Antibody replacements against Sphingomonas peptidase inhibitor I78

The surface that this antibody covered on peptidase inhibitor I78 from Sphingomonas ran from the start of a helix, across a strand with backbone groups free for hydrogen bonding, to a neighbouring loop. The binder was an Fv, and at the outset its heavy CDR3 lay against the strand, its light CDR2 by the helix and its light CDR1 near the loop. All structures and binding effects described here were computed, not measured.

Target sequence: MMKLMAMGIGAALLGACATVGPAAPAGGTCSNDNLQQFVGQAATAEVGAQILSTSGAKTLQWVAAGMMVTMEFRADRVRVQLDEQNRIQRVTCG

Starting heavy and light sequences: VH: EVQLVESGGGLVKPGGSLRLSCAASGFTFSDYDMHWVRQTPEKRLEWVATIKDDGSDTYFPDSVKGRFTISRDNAKNSLYLQMNSLRAEDTAVYYCAREPDKGVEGGYHGLDVWGQGTTVTVSS VL: DIVMTQTPLSLSVTPGQPASISCKSSQRLVKPDSGIQLNWYLQKPGQSPQLLIYYAPILASGVPDRFSGSGSGTDFTLKISRVEAEDVGVYYCMQAYQYPYTFGGGTKVEIK

Here is the predicted structure of the unmutated complex.
């Protein structure tokens, strides 16, 4: 079985301020803070849940390589662009 | 540990009735839509029923509509399938299954946790 | 009802070799602004079905990355890059685009 390959949070902060990073927004508004940590990870349900929690979004949209999506912006959504190997290429609010 | 355990299967004559139960544990049951899926002796999988997390809506295929009723008791973490007017073609292993947490755009419409099944045999 | 057709009916695969399973739907499974409403399940011998892939490329929890899903429109493929003994069982696709949810007839994968 594939295991959670939980790499440590790559955001070891100077000055030991664990609360310095932005918290997930209340009410489901998506924040782009700290989303780069997911780039390169496998597209799994576990990682998707982590992206939702970190972004504060109400919904996540998986965007497969070559998938067409609308141009509309949604403040409560995080989009996760995948590459041809189903690895996370980009994570962006909208 | 997330777990679903079905019970109530057995042998029943055509035209009879049977009530299946599914006990849920290890998750907040009231947050999840729940389903029944059956597997025939020929190993075909057939969706049988859905109930929304708050019990507000239920859905059935034409093959069981009007004969089967799905219900839930969120205080008891329990899901039920009442099967009436049973027919030989209802013979199957019945699974309860959980729809994943809502959070993926357009809804997450899969069955991420399944019970081990309970066998219903409808025979003269 | 949306008809789901799987091919082949069975596969016999040498360990370490790739495998590919096709699932075709009688209508498109893509909704505007949402992913592909196509899932894959594996039922190992003597076990309940387990979710492998949802939204047609997303791996379920604990599923190794040698599994991948692809496709669009009406043609969908499950690939196993290197088949292992634990991958034996019957694979089912399922559409969750609309009620009634419907499954493919299954593809049995075994090791030769």
């Amino acid at each position: 079985m594939m295991k959670l390959m939980a790499m440590g949070i790559g955001a070891a902060l100077l000055g030991a301020c664990a609360t310095v990073g932005p918290a997930a927004p209340a009410g489901g508004t998506c924040s782009n803070d700290n989303l780069q940590q997911f780039v390169g990870q496998a597209a799994t349900a576990e990682v998707g849940a982590q992206i939702l929690s970190t972004s504060g979004a109400k919904t996540l949209q998986w965007v497969a390589a070559g998938m067409m999506v609308t141009m509309e912006f949604r403040a409560d959504r995080v989009r996760v662009q995948l590459d041809e190997q189903n690895r996370i290429q980009r994570v962006t609010c909208g | 540990e997330v777990q679903l355990v079905e019970s109530g299967g057995g042998l029943v004559k055509p035209g009879g009735s049977l009530r299946l139960s599914c006990a849920a544990s290890g998750f907040t049951f009231s947050d999840y839509d729940m389903h029944w899926v059956r597997q025939t002796p020929e190993k075909r999988l057939e969706w049988v029923a859905t109930i929304k997390d708050d019990g507000s809506d239920t859905y059935f295929p034409d093959s069981v509509k009007g004969r089967f009723t799905i219900s839930r008791d969120n205080a008891k973490n329990s899901l039920y399938l009442q099967m009436n007017s049973l027919r030989a073609e209802d013979t199957a292993v019945y699974y309860c299954a959980r729809e994943p947490d809502k959070g993926v755009e357009g809804g997450y419409h899969g069955l991420d946790v399944w019970g081990q099944g309970t066998t219903v045999t409808v025979s003269s | 009802d949306i008809v789901m057709t799987q091919t082949p009916l069975s596969l016999s695969v040498t360990p370490g070799q790739p495998a590919s399973i096709s699932c075709k739907s009688s209508q498109r499974l893509v909704k505007p602004d949402s992913g592909i409403q196509l899932n894959w399940y594996l039922q190992k011998p003597g076990q309940s079905p387990q979710l492998l892939i949802y939204y047609a490329p997303i791996l379920a929890s604990g599923v190794p990355d040698r599994f991948s899903g692809s496709g669009s429109g009406t043609d969908f493929t499950l690939k196993i890059s290197r088949v292992e003994a634990e991958d034996v069982g019957v694979y089912y696709c399922m559409q969750a685009y609309q009620y009634p949810y419907t499954f493919g007839g299954g593809t049995k994968v075994e090791i030769k």

Numbering runs sequentially along each chain and follows no antibody scheme. Binder residues are marked heavy or light, and the others belong to the target. Each design was made from the parent sequence, meaning the best one up to that point.

The first design combined heavy G106L and heavy V113L, and predicted binding improved. In CDR3, heavy Gly106 had made no steady contact, whereas the leucine packed against Thr59 and Gln61 on the target strand and formed a backbone hydrogen bond with Leu60. The pose shifted, and heavy Val104 also paired with the Leu60 backbone. Heavy position 113 had no lasting contact before or after, so position 106 was the likelier contributor, though this design did not separate them. Both replacements were carried forward.

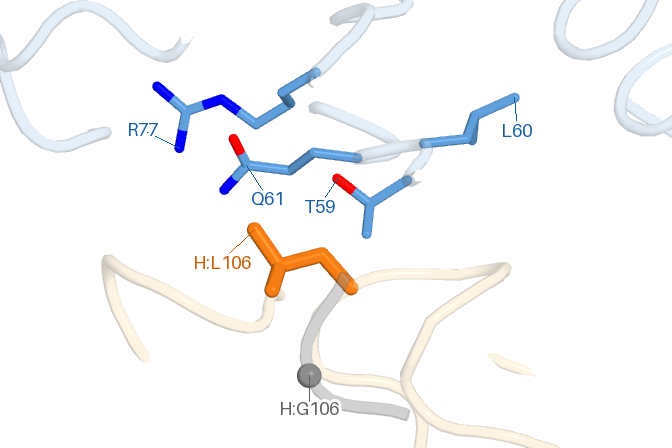
Heavy G106L beside Thr59, Leu60, Gln61 and Arg77, with the old side chain gray, the new one orange and the target's residues blue. Each close-up shows one of several predicted models, with close polar atoms joined by dashes; the text counts only contacts that most of the models share.

For heavy E105D with heavy L106V, the model suggested poorer recognition of the target. Heavy Glu105 had hydrogen bonded to Trp62, and heavy Leu106 had covered Thr59 and Gln61. The variant could not be placed reliably, so its contacts were unknown. Each replacement kept the chemistry but shortened the side chain, which may have left too little reach. The parent sequence was retained.

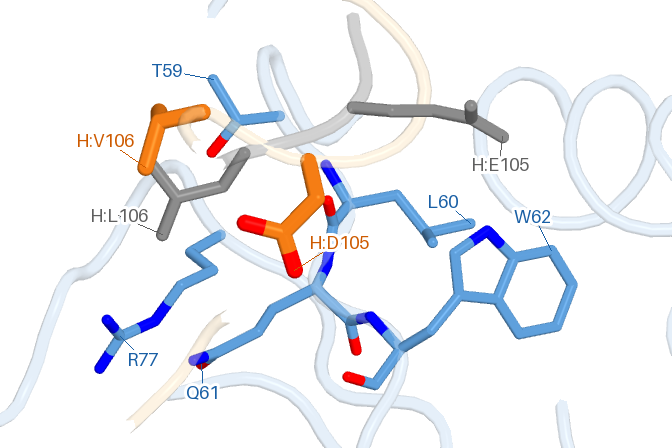
Heavy E105D and L106V laid onto the earlier design's pose, near target Thr59, Leu60, Gln61 and Trp62.

Following heavy D33Y, heavy K52S and light P57F, the complex showed about the same computed binding. The heavy positions, in CDR1 and CDR2, did not engage the target in either form. In light CDR2, Pro57 had rested on target Asn86, and the phenylalanine extended that packing to Ala64 and Leu82 as the pose moved. The added hydrophobic contact brought no net benefit in this combination, and none of the replacements was kept.

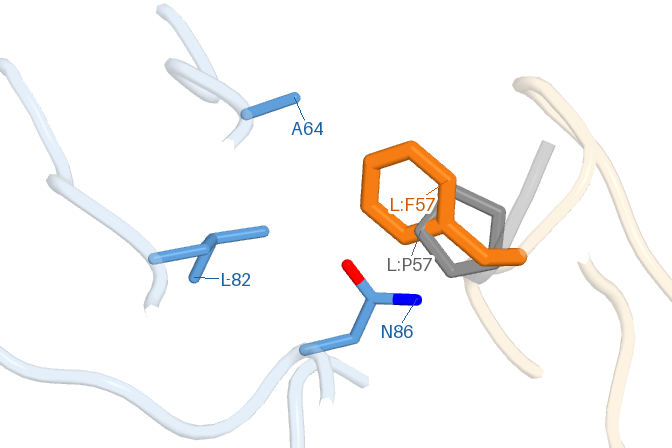
Light P57F with target Ala64, Leu82 and Asn86.

The predicted effect of heavy G103L together with light Y54L was negative. Heavy Gly103 had only grazed Lys58 and Thr59, while light Tyr54, a framework residue, had lain against Ala45 on the helix. No dependable pose emerged for the variant. Crowding beside the strand or loss of the aromatic ring could have been responsible, and both replacements were dropped.

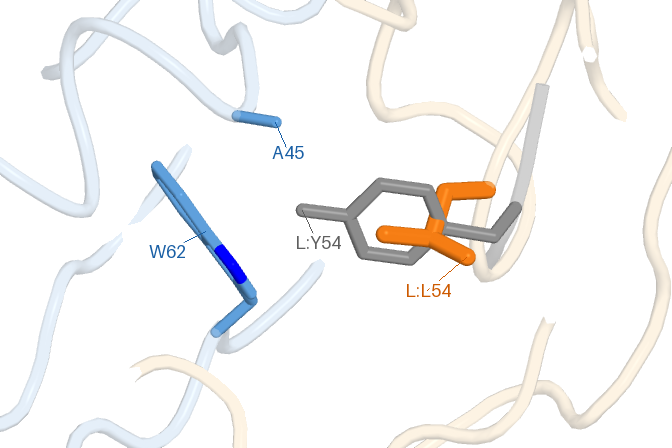
Light Y54L with target Ala45 and Trp62.

With light P32Y in place, the antibody was expected to bind better. The CDR1 proline had merely brushed Met67 and Met68, but the tyrosine lay along Met68, Val69 and Thr70, a largely nonpolar stretch suited to a broad ring. The pose adjusted, and neighbouring light Asp33 gained hydrogen bonds to Gln61 and to the backbones of Met68 and Thr70. The ring therefore seemed to help both by packing and by seating its neighbour. It entered the parent sequence.

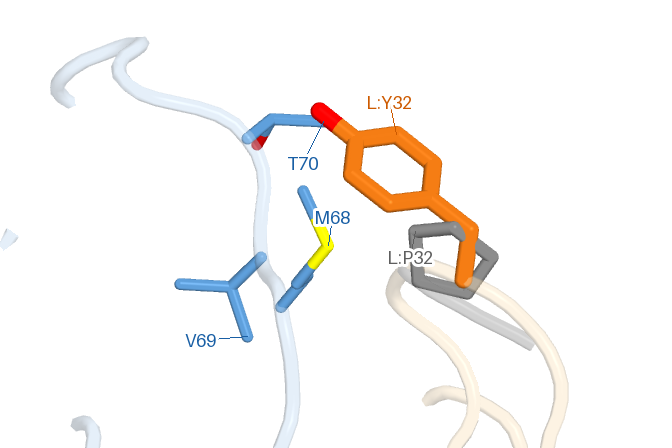
Light P32Y with target Met68, Val69 and Thr70.

Under the reversion heavy L113V, modelled binding was preserved. The pose shifted, but neither side chain held a contact with the target. This supported the idea that heavy G106L had supplied the gain in the first design. The parent sequence kept heavy Leu113.

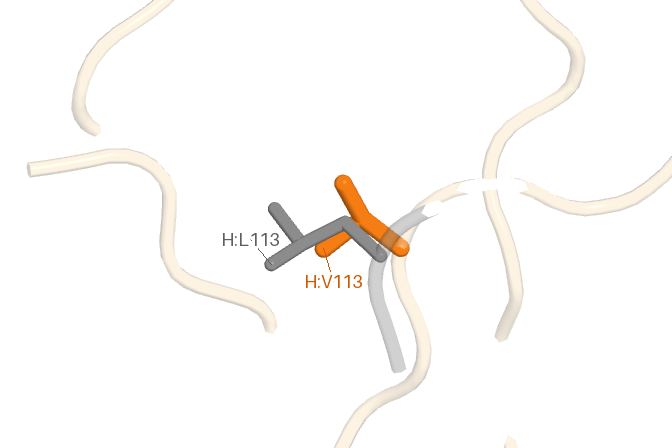
Heavy L113V, with no target residue close enough to be drawn.

The model suggested that light S34E enhanced recognition of the target. Serine and glutamate alike made only glancing contact with Met67 from this CDR1 position. The pose moved, but the contacts did not explain the gain. The glutamate was carried forward.

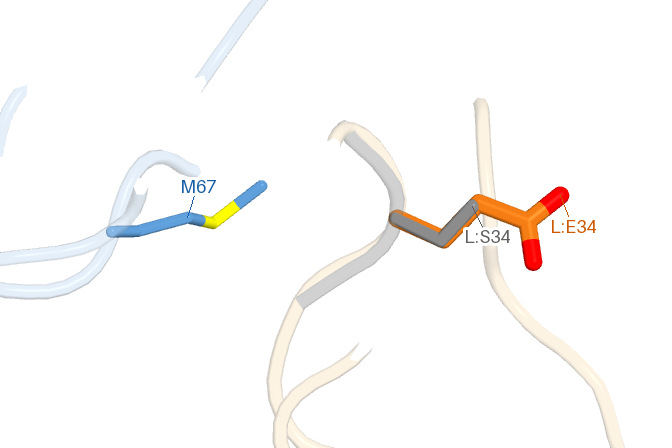
Light S34E with target Met67.

After light Y54H and light L59I, the complex showed impaired binding in the prediction. The isoleucine did what light Leu59 had done in CDR2, packing against Thr44 and pairing with the backbone of Ala45. The histidine, however, lost the tyrosine's contact with Ala45, and the pose shifted. The smaller, more polar ring was thus the likelier cause, although it was not tested alone. Neither replacement was kept.

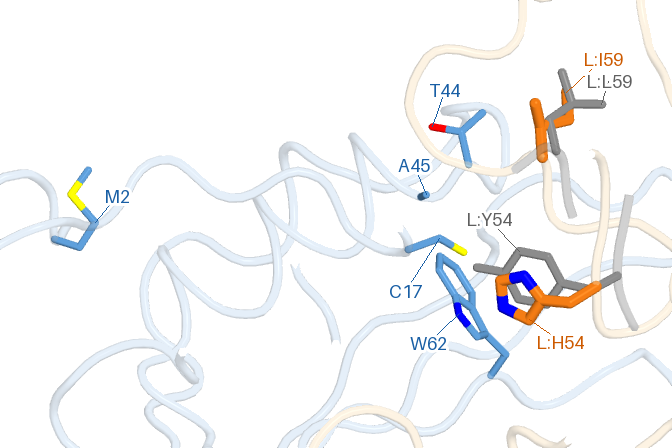
Light Y54H and L59I with target residues including Thr44, Ala45 and Trp62.

The computed effect of light D33W with light A60Y was strongly negative. Light Asp33 had formed a salt bridge with Arg79 and hydrogen bonds to Gln61, Met68 and Thr70, linking the target's strand and loop. Tryptophan kept only a backbone hydrogen bond to Gln61 and packing on Thr70. Light position 60 stayed at the fringe of Ala45 and Glu46. As the pose changed, light Gly69 gained a backbone hydrogen bond to Asn86, but heavy Val104 lost its bond to Leu60, heavy Glu105 its bond to Trp62 and heavy Leu106 its packing on Thr59. A bulky ring in a polar site may have disturbed both chains. The design was set aside.

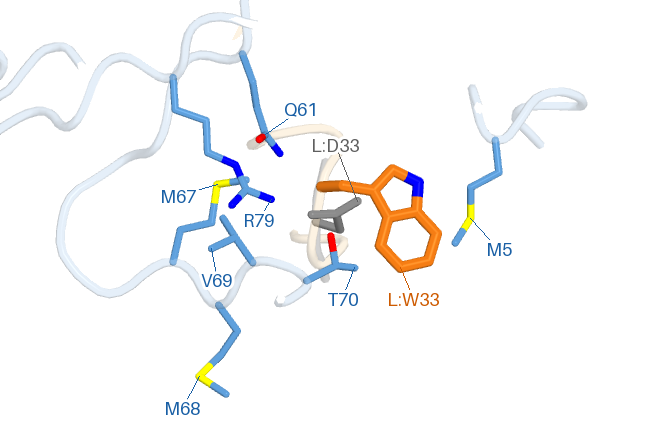
Light D33W with target residues including Gln61, Met68, Thr70 and Arg79.

With heavy P100E, light Y32G and light D33L in place, the antibody was expected to bind far worse. Heavy Pro100 had made no steady contact, and the variant gave no trustworthy pose. Glycine removed the ring that had covered Met68 through Thr70, while leucine could offer Arg79 no countercharge. Those losses plausibly mattered, though a change in heavy CDR3 shape could also have contributed. The parent sequence stood.

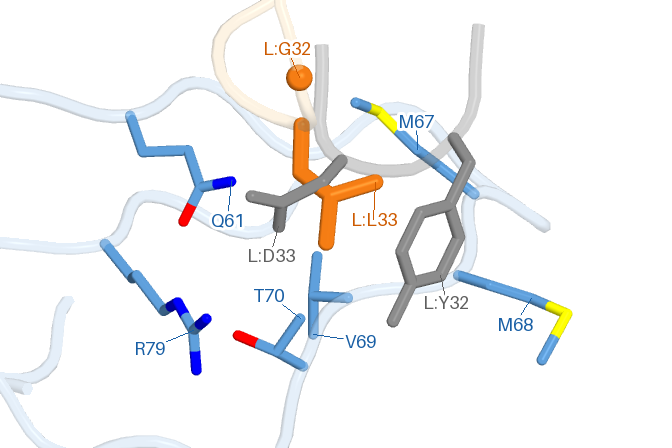
Light Y32G and D33L with target Gln61, Met67 through Thr70, and Arg79.

Under heavy L106H, heavy L113H and light Y32F, predicted binding improved. Heavy His106 kept the backbone bond to Leu60 and the packing on Gln61, but gave up the leucine's contacts with Thr59 and Arg77. Nearby, heavy Gly103 gained a backbone hydrogen bond to Thr59. Light Phe32 covered the same loop residues as the tyrosine, and heavy His113 remained without steady contact. The new hydrogen bond may have helped, but no single replacement could take the credit. All three were carried forward.

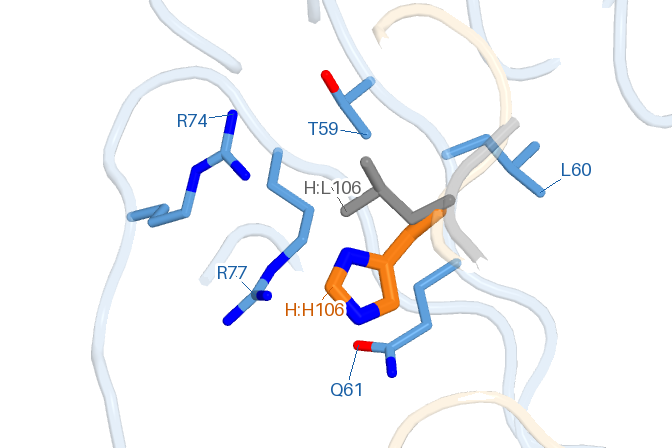
Heavy L106H with target Thr59, Leu60, Gln61, Arg74 and Arg77.

The model suggested that the reversion light F32Y left recognition essentially unaffected. Both rings lay on Met68, Val69 and Thr70, so the hydroxyl appeared dispensable, and the preceding gain more probably came from one or both heavy replacements. Phenylalanine stayed in the parent sequence.

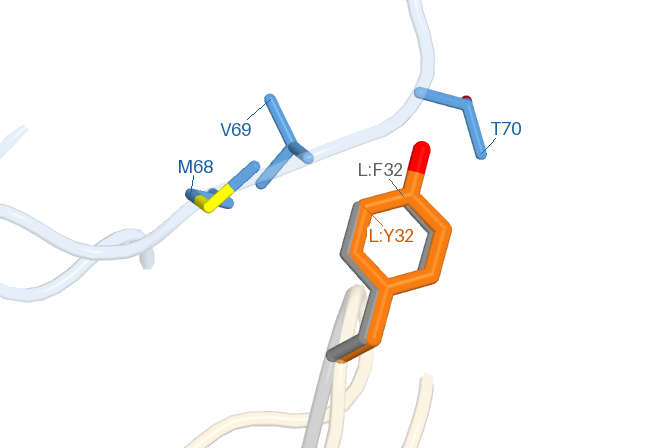
Light F32Y with target Met68, Val69 and Thr70.

Following light S61H, computed binding was about unchanged. In the parent sequence this CDR2 serine only skimmed Ala45 and Glu46, whereas histidine packed against Glu46 and hydrogen bonded to it. Such a bond may do little more than repay the cost of displacing water from a carboxylate. The replacement was not adopted.

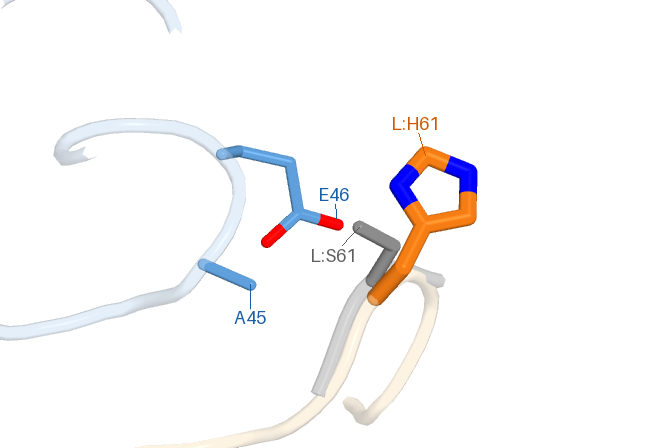
Light S61H with target Ala45 and Glu46.

The effect of light D33S on modelled binding was negative. Serine preserved the bonds from its own backbone to Gln61 and Met68, but lost the Arg79 salt bridge, the side-chain hydrogen bonds to Gln61 and Thr70, and the packing on Val69 and Thr70. Because this replacement came alone, it argued that the aspartate side chain itself mattered. Aspartate was retained.

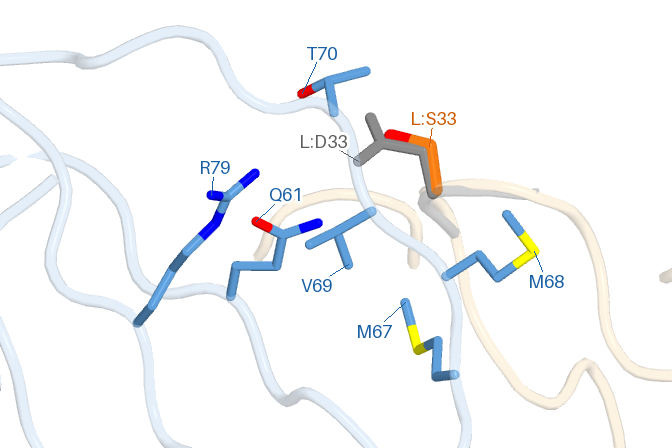
Light D33S with target Gln61, Met67 through Thr70, and Arg79.

With light D33R in place, the antibody was predicted to bind much worse. Like tryptophan earlier, arginine kept just the backbone bond to Gln61 and packing on Thr70. Light Phe32 also lost its hold on Val69 and Thr70. A long, positive side chain near Arg79 probably added crowding and repulsion to the loss of the carboxylate, which would explain why it cost more than serine. It was discarded.

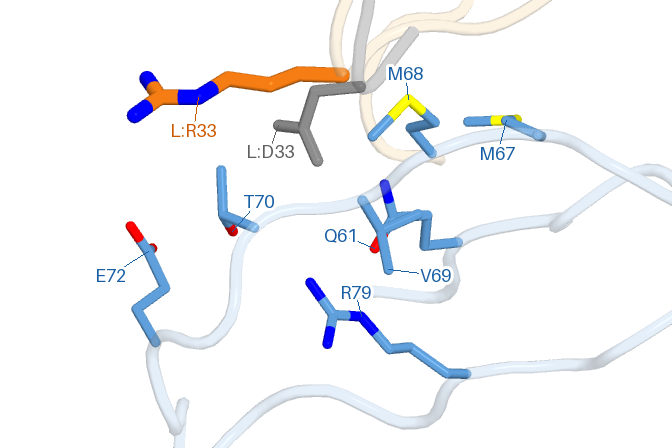
Light D33R with target residues including Gln61, Thr70, Glu72 and Arg79.

Under heavy G103T, V104I and H106I, computed binding was preserved. All three positions kept their backbone hydrogen bonds, the first to Thr59 and the others to Leu60. Heavy Ile106 added packing on Thr59 and Arg77, heavy Glu105 came against Leu60, and light Asp33 gained a hydrogen bond to Thr70. These additions gave no net advantage, suggesting that this stretch accepted several side chains provided its backbone pairing survived. The parent sequence was unchanged.

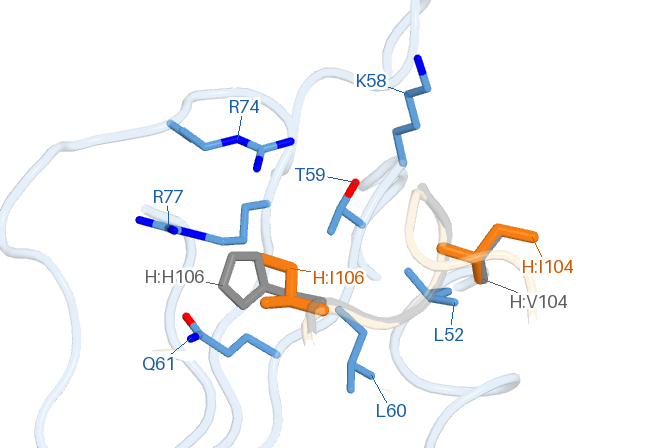
Heavy V104I and H106I with target residues including Thr59, Leu60, Gln61 and Arg77.

The model suggested that light I58K severely hindered recognition. The CDR2 isoleucine had nestled against Ala43, Thr44 and Trp62, and the lysine variant could not be positioned with confidence. Putting a charge where a branched hydrocarbon had packed probably carried a large desolvation cost. Isoleucine was kept.

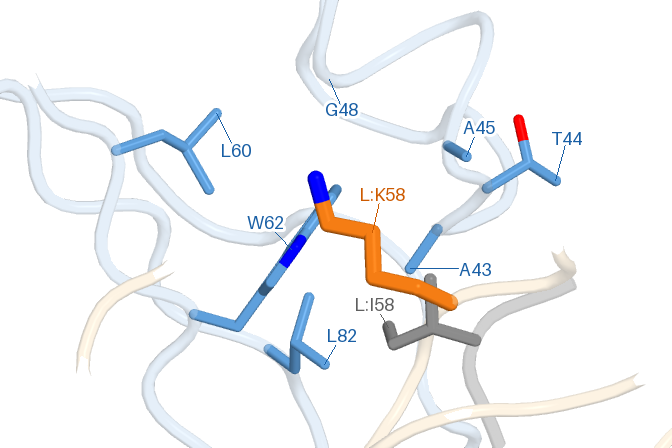
Light I58K laid onto the earlier design's pose, with target residues including Ala43, Thr44 and Trp62.

The best design overall was therefore the eleventh, which differed from the start by heavy G106H, heavy V113H, light P32F and light S34E. Its predicted binding was far better than that of the starting antibody, and its interface was modelled with moderate confidence.

Final heavy and light sequences: VH: EVQLVESGGGLVKPGGSLRLSCAASGFTFSDYDMHWVRQTPEKRLEWVATIKDDGSDTYFPDSVKGRFTISRDNAKNSLYLQMNSLRAEDTAVYYCAREPDKGVEHGYHGLDHWGQGTTVTVSS VL: DIVMTQTPLSLSVTPGQPASISCKSSQRLVKFDEGIQLNWYLQKPGQSPQLLIYYAPILASGVPDRFSGSGSGTDFTLKISRVEAEDVGVYYCMQAYQYPYTFGGGTKVEIK

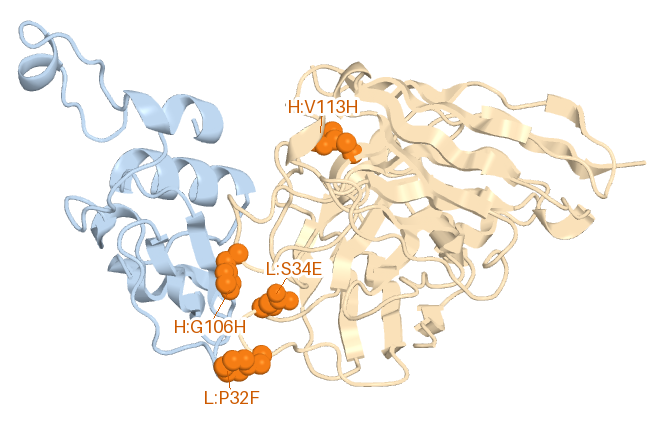
The whole final complex, with the target pale blue, the binder pale orange and the side chains that differ from the start as orange spheres.

Taken together, the predictions favoured an aromatic ring at light position 32, either phenylalanine or tyrosine, over the target's Met68 to Thr70 loop, and aspartate at light 33 to engage Gln61 and Arg79. Glutamate at light 34 was favoured for no evident structural reason. Along the strand, they favoured backbone hydrogen bonds from heavy 103, 104 and 106 to Thr59 and Leu60, with leucine, histidine or isoleucine all accommodated at heavy 106. By the helix, they favoured hydrophobic light Ile58 against Trp62 and probably light Tyr54 on Ala45, alongside the backbone pairing of light Leu59. The changes to avoid were a small, bulky or positive substitute for light Asp33, lysine at light 58 and joint shortening of heavy 105 and 106. Extra contacts from light 57 or 61 brought no predicted gain.